# Reshaping a minibinder against an Asp23/Gls24 family protein

The target was an Asp23/Gls24 family envelope stress response protein from Microbacteriaceae: MNTEPESFHGRNRVSAKALSRVVSAITADSLGVAAKDVAVDLADDNGLLGVKASTPIRVRPLGRDQRSVLDRAADTQNVIRDRMLDLTGSSVGSVSVRLTAARTSTEGRTR

The starting binder was a helical protein of 66 residues: PWNIANYRAFRELLRILLRIVEADDDDDDETEEIFMMLLRRLRGKLSPRQLERAIRKFREIIKSRR

A model of the two together, with the target as the first chain:
Amino acid sequence: MNTEPESFHGRNRVSAKALSRVVSAITADSLGVAAKDVAVDLADDNGLLGVKASTPIRVRPLGRDQRSVLDRAADTQNVIRDRMLDLTGSSVGSVSVRLTAARTSTEGRTR
Amino acid sequence: PWNIANYRAFRELLRILLRIVEADDDDDDETEEIFMMLLRRLRGKLSPRQLERAIRKFREIIKSRR
Repeated sequence: MNTEPESFHGRNRVSAKALSRVVSAITADSLGVAAKDVAVDLADDNGLLGVKASTPIRVRPLGRDQRSVLDRAADTQNVIRDRMLDLTGSSVGSVSVRLTAARTSTEGRTR
Repeated sequence: PWNIANYRAFRELLRILLRIVEADDDDDDETEEIFMMLLRRLRGKLSPRQLERAIRKFREIIKSRR
């Protein structure tokens, strides 16, 4: 039995706001942007968590072959699915990552 | 407690917490809810010492925001 203990230990349901904040943090970390710049929409996906993220992506010119922007977005979709299961116990069905801008400046430490 | 996967889980917990705490503007209830959620999921993957360090680090980060 590999089922996560979601209704175990009197665990309270995690708020949609809390889950969206975790998704935004995961997305921001993956794409090199600030979490506040990531817009997340959560929905029910046939009993699973549906995730739509709209976010900028940082493009760093100093690296070679940094994977295409589309490859990075696709990889981030898998990162979100894996990290949400691992960090929150949420089974994610569909994940959509939409890129809203490409940023070439260094993100720095802010945000 | 030398499992590389457990060490990575601990490092990831702290990194995600820092992004959430630094991005969240003083919503202590939400920030604590997120911390408890992450800690509960990773509790079986972290040693007792790692759990203590995570809680202490969280408290330090929250206090330093003010």

The site was largely helical. Target Ala18, Val22, Ala25, Ile26 and Leu87 offered a nonpolar surface, bordered by charged residues including Lys17, Arg21, Asp29, Arg83 and Asp86. The binder met it mainly with its first two helices.

Every structure and binding effect here was predicted, and no binder was ever made or tested. Each step was compared with the baseline, the best design up to that point. Mutations always refer to the binder.

## The first helix and its neighbors

We began with Arg19His, and the modelled interaction got stronger. The arginine had lain across target Ala25, Ala28 and Asp29, forming a salt bridge with Asp29 and a hydrogen bond to the Val33 backbone. Histidine kept the packing and hydrogen-bonded to Asp29, while binder Thr31 gained a hydrogen bond to target Arg21. A compact polar ring may have suited this alanine-lined surface. His19 joined the baseline.

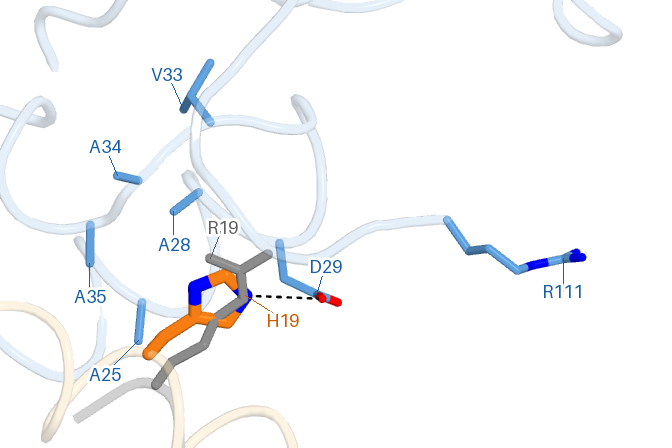
Arg19His near target Ala25, Ala28, Asp29 and Val33, with the old side chain in gray, the new one in orange and target residues in blue. Each close-up shows one of several predicted models, with close polar atoms joined by dashes; only those that persist from model to model count as bonds in the text.

Glu12Gly left the prediction essentially unchanged. Glycine gave up a salt bridge and nearly all contact with target Arg83, suggesting that this charge pair had contributed little. The baseline stayed as it was.

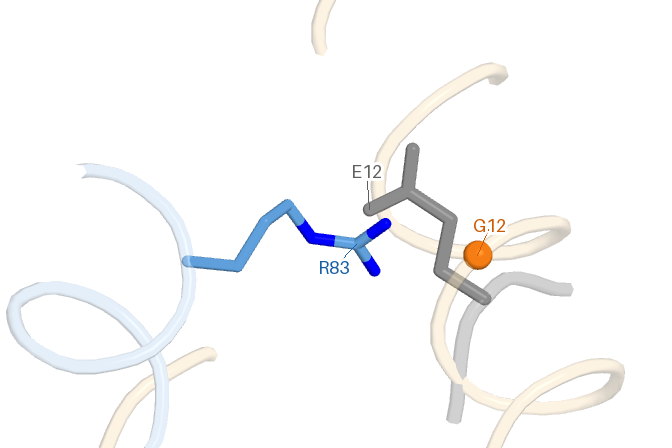
Glu12Gly beside target Arg83.

His19Trp+Glu30Phe was strongly disfavored by the calculation, which could no longer place the binder reliably. His19 had bonded to target Asp29, and Glu30, on the second helix, had paired with target Lys17 and Arg21. Bulky aromatics probably fitted these polar surroundings poorly, though either could have been responsible. We kept neither.

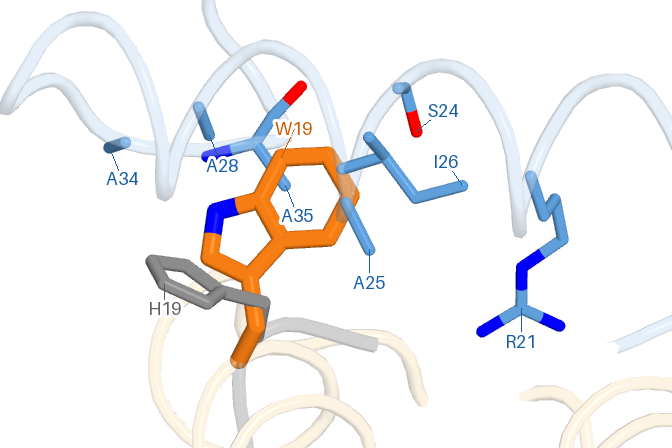
His19Trp, laid onto the earlier design's pose, near target Ala25, Ala28 and Ala35.

With Glu12Leu+Lys45Arg, the modelled interaction strengthened. Leucine traded the salt bridge to target Arg83 for packing against both Arg83 and Leu87. In the loop after the second helix, Arg45 preserved the lysine's salt bridge to target Asp86, while Thr31 lost its hydrogen bond. The added nonpolar contact was a plausible explanation, but the two effects were not separated. Both mutations were carried forward.

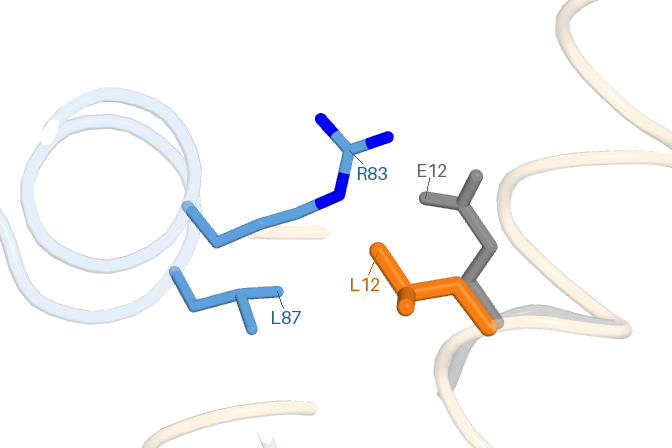
Glu12Leu beside target Arg83 and Leu87.

## Around target Asp29 and Arg21, and the third helix

The calculation disfavored Arg15Ser+Asp25Glu. Serine offered target Asp29 a hydrogen bond where arginine had supplied packing and a salt bridge. In the binder's acidic loop, Asp25 had paired with target Arg21, but the longer glutamate found no lasting partner. Either lost charge pair could have mattered, and the baseline stood.

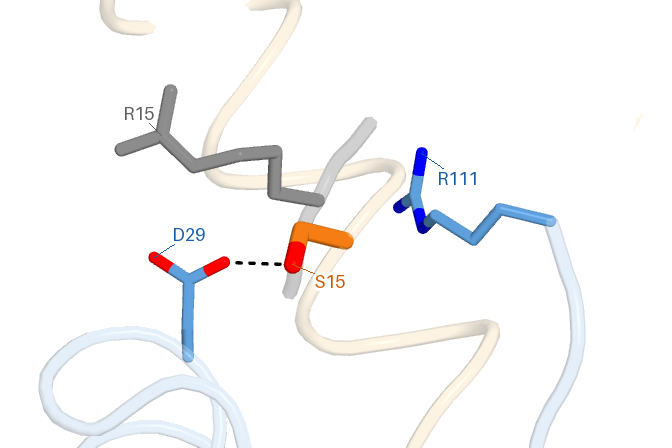
Arg15Ser with target Asp29 and Arg111.

Lys57Glu+Arg65Asn made no real difference to the modelled interaction. Both positions lay on the third helix, without sustained target contact before or after. Binder Leu42 slipped off target Leu87 at no evident cost. The pair was not retained.

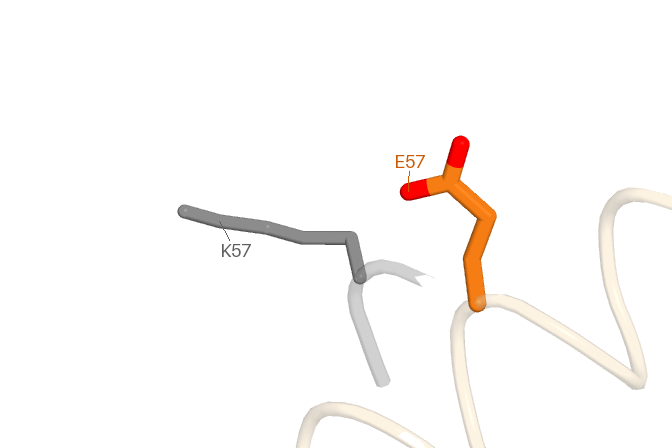
Lys57Glu, with no target residue close enough to be drawn.

His19Tyr+Asp25Gln made the modelled interaction much weaker. Tyrosine kept the histidine's packing, reached target Ala35 and hydrogen-bonded to Asp29, so its contacts did not explain the drop. Neutral glutamine, however, lost the salt bridge to target Arg21 and only grazed that residue. This was a possible cause, although the larger ring could not be cleared. The baseline held.

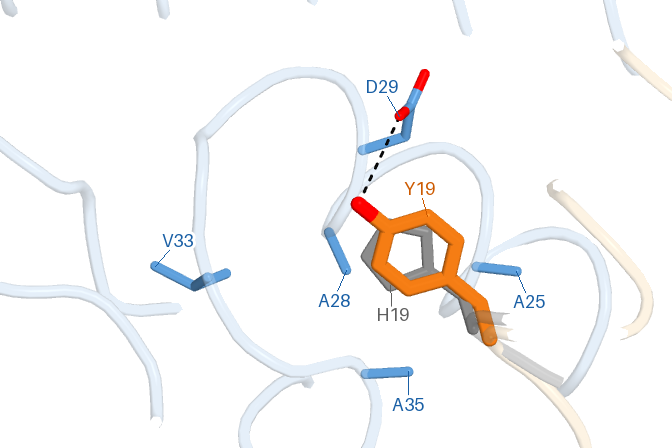
His19Tyr among target Ala25, Ala28, Asp29 and Ala35.

## The nonpolar center

Ile16Trp+Glu22Val was heavily disfavored, and the calculation settled on no dependable binding arrangement. On the first helix, Ile16 had nestled against target Ala25 and Ile26, whereas Glu22 had merely brushed target Lys36. Crowding by tryptophan seemed the likelier problem, though it was not tried alone. Both were discarded.

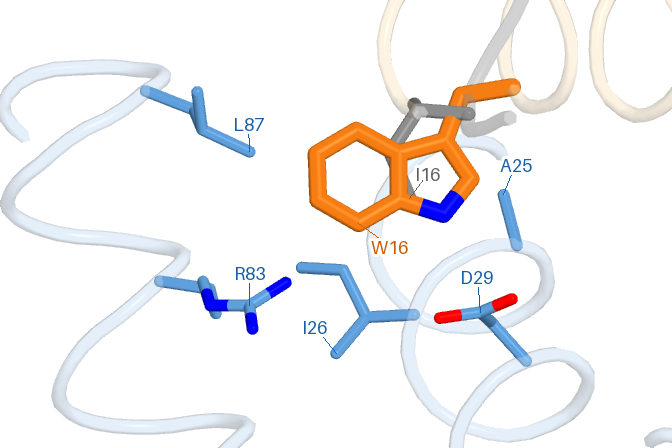
Ile16Trp near target Ala25, Ile26 and Leu87.

For Ile16His+Glu30Arg, the modelled interaction weakened sharply, and the binder's placement was again uncertain. Histidine put a polar ring where isoleucine had met nonpolar target side chains. Arginine put a positive charge where glutamate had touched target Lys17 and paired with Arg21. Either mismatch might have sufficed, and the baseline was unchanged.

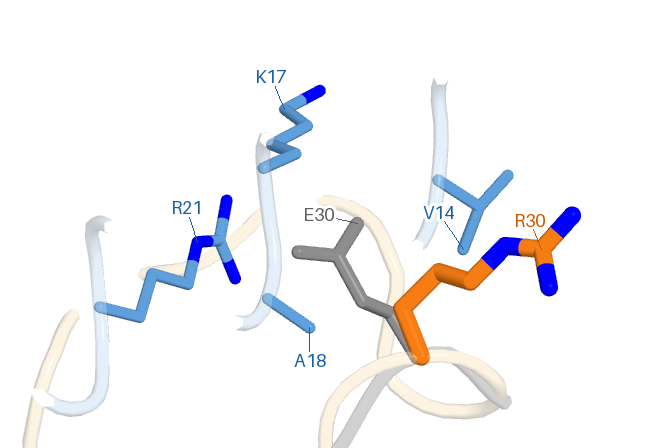
Glu30Arg, laid onto the earlier design's pose, near target Lys17, Ala18 and Arg21.

## The edges of the site

Arg40Trp was neither favored nor disfavored by the calculation. In this baseline, Arg40 on the second helix had no persistent target contact, and the large aromatic found none either. We stayed with arginine.

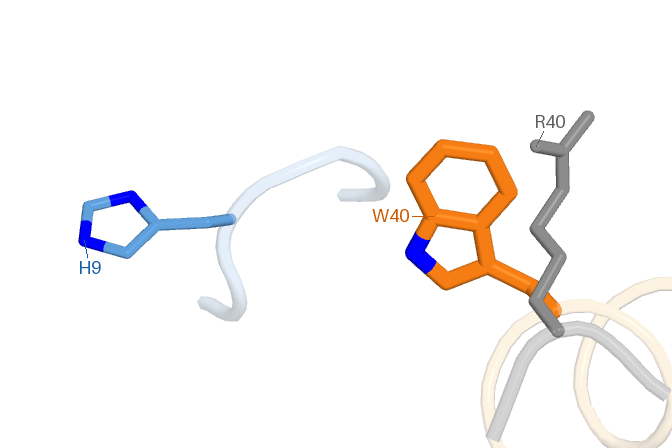
Arg40Trp with target His9.

After Arg15Gln+Glu30Asp, the modelled interaction was far weaker. Aspartate still formed salt bridges, now with both target Lys17 and Arg21, although it no longer packed against Arg21. Glutamine lost the salt bridge to target Asp29 and scarcely reached it. That pointed toward position 15, without excluding a cost from shortening Glu30. Neither was adopted.

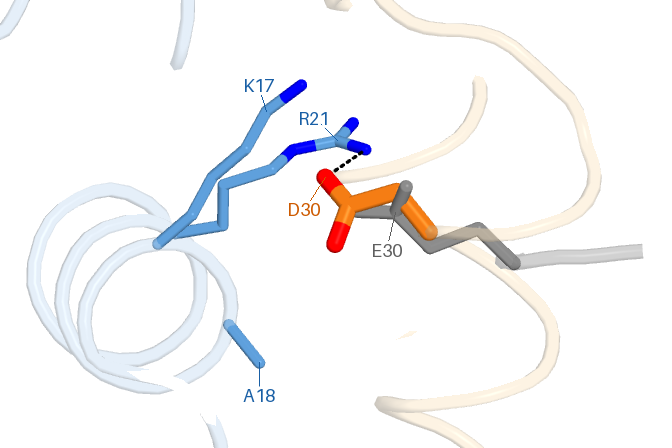
Glu30Asp near target Lys17, Ala18 and Arg21.

The calculation strongly disfavored Arg15Glu+His19Arg and gave no trustworthy model of the complex. Both original residues had contacted target Asp29. Arginine at 19 had been compatible with the starting interface, so suspicion fell mainly on Glu15, which replaced an attraction to Asp29 with probable repulsion. The baseline remained.

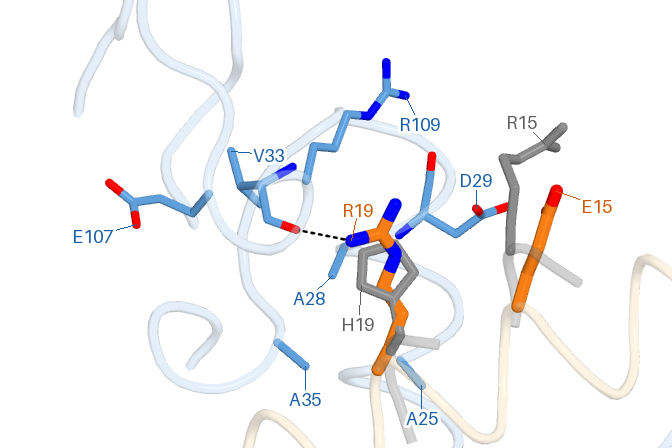
Arg15Glu+His19Arg near target Ala25, Ala28 and Asp29.

## Around target Leu87, and away from the interface

Leu12Tyr+Arg41Gln was favored by the calculation. Tyrosine packed against target Arg83 and Leu87, as leucine had. On the second helix, glutamine kept the arginine's contacts with target Leu87 and Thr88. The partners were unchanged, so they did not explain the gain; a broader ring or one less positive charge might have helped. This became the baseline.

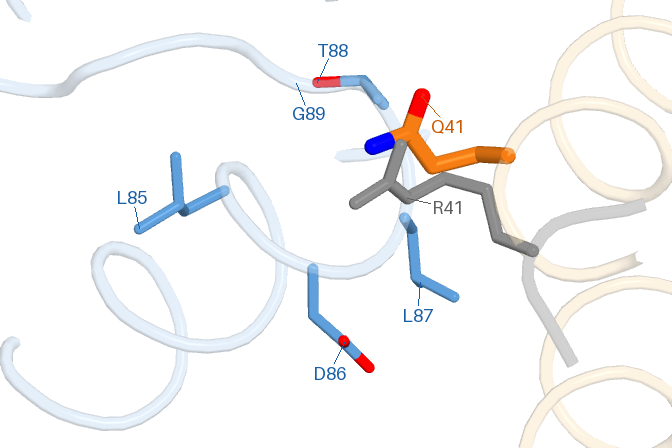
Arg41Gln beside target Asp86, Leu87 and Thr88.

The modelled interaction got stronger with Leu18Ser+Met36Gln. These positions, on the first and second helices, had no stable target contact in either form, but the interface shifted around them. Binder Leu13 gained contact with target Leu87, Glu30 with Arg21, and Glu33 with the Ser15 backbone. Meanwhile, binder Tyr12 left target Leu87, Gln41 left Thr88, and Arg45 lost its salt bridge to Asp86. The benefit was presumably indirect, perhaps from how the helices sat. Both mutations were kept.

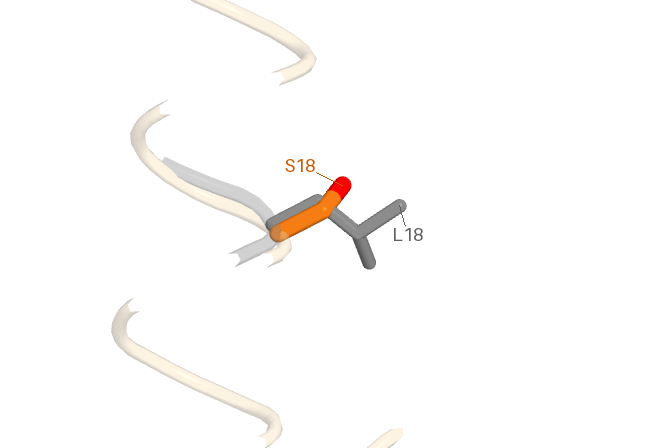
Leu18Ser, with no target residue near enough to be shown.

## The ends of the contact surface

Tyr12Leu+Ala23Arg weakened the modelled interaction. Leucine regained target Leu87 as binder Leu13 lost it, and the Arg45 salt bridge returned. At the end of the first helix, Ala23 had rested against target Lys36. Arginine instead bonded to the target Ala35 backbone and pressed against the like-charged Arg21, which lost its hydrogen bonds to the binder's Ile20 backbone and Thr31. Disturbing Arg21 was a plausible cause, though not an isolated one. The baseline stood.

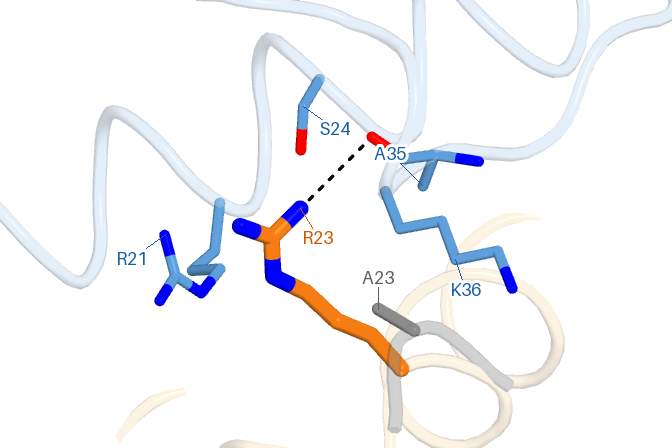
Ala23Arg near target Arg21, Ala35 and Lys36.

Met37Phe+Arg40Trp was disfavored by the calculation. On the second helix, Met37 had packed against target Val14, Val22 and Thr88; phenylalanine exchanged Val22 for Leu19. Trp40 only skimmed target His9 and Arg11. Other contacts shuffled, with binder Ile20 gaining target Val22 as Ile34 lost it. Since Arg40Trp alone had been neutral in an earlier baseline, the rigid ring at 37 was the likelier cause. Neither was kept.

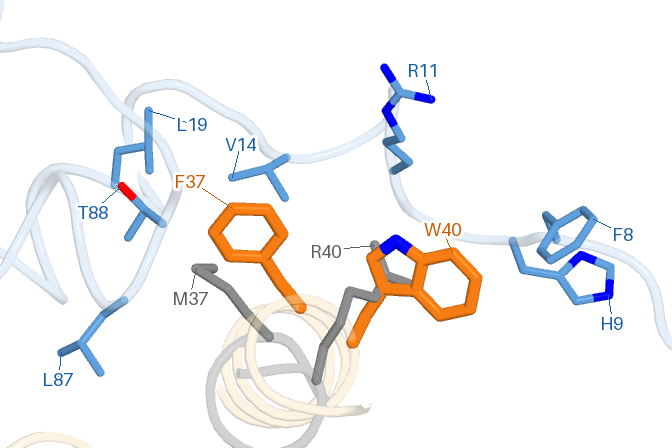
Met37Phe+Arg40Trp near target His9, Arg11, Val14, Leu19 and Thr88.

## What the target asked of a binder

The best design was the baseline established by Leu18Ser+Met36Gln: PWNIANYRAFRYLLRILSHIVEADDDDDDETEEIFQMLLRQLRGRLSPRQLERAIRKFREIIKSRR

Relative to the start, it carried Glu12Tyr+Leu18Ser+Arg19His+Met36Gln+Arg41Gln+Lys45Arg. Its modelled interaction was much stronger, and its interface was predicted with confidence.

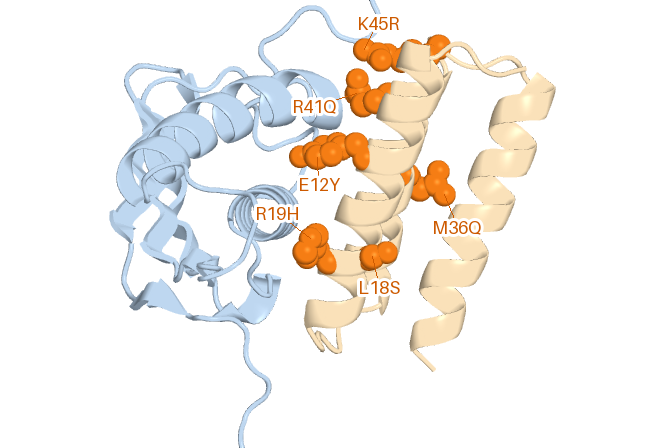
The whole final complex, with the target in pale blue, the binder in pale orange and side chains that differ from the start as orange spheres.

At the center, the predictions favored aliphatic side chains: binder Ile16 against target Ala25 and Ile26, and Met37 against Val14, Val22 and Thr88. Binder Leu13, Ile20, Ile34 and Leu38 completed this surface but were never varied.

Around it, they favored complementary polar groups. Target Asp29 was best served by binder Arg15 and the compact His19. Target Arg21 paired with binder Asp25 and Glu30 and took hydrogen bonds from Thr31 and the Ile20 backbone, with the small Ala23 nearby. Toward target Arg83 and Leu87, binder positions 12 and 41 needed no charge, and tyrosine and glutamine were favored together. Polar residues at 18 and 36 helped as a pair without touching the target.

The predictions argued against rings at binder positions 16 and 37, rings larger than histidine at 19, replacing Arg15, Asp25 or Glu30, and bringing a positive charge toward target Arg21. All these warnings came from paired mutations, so each individual cause remained an inference.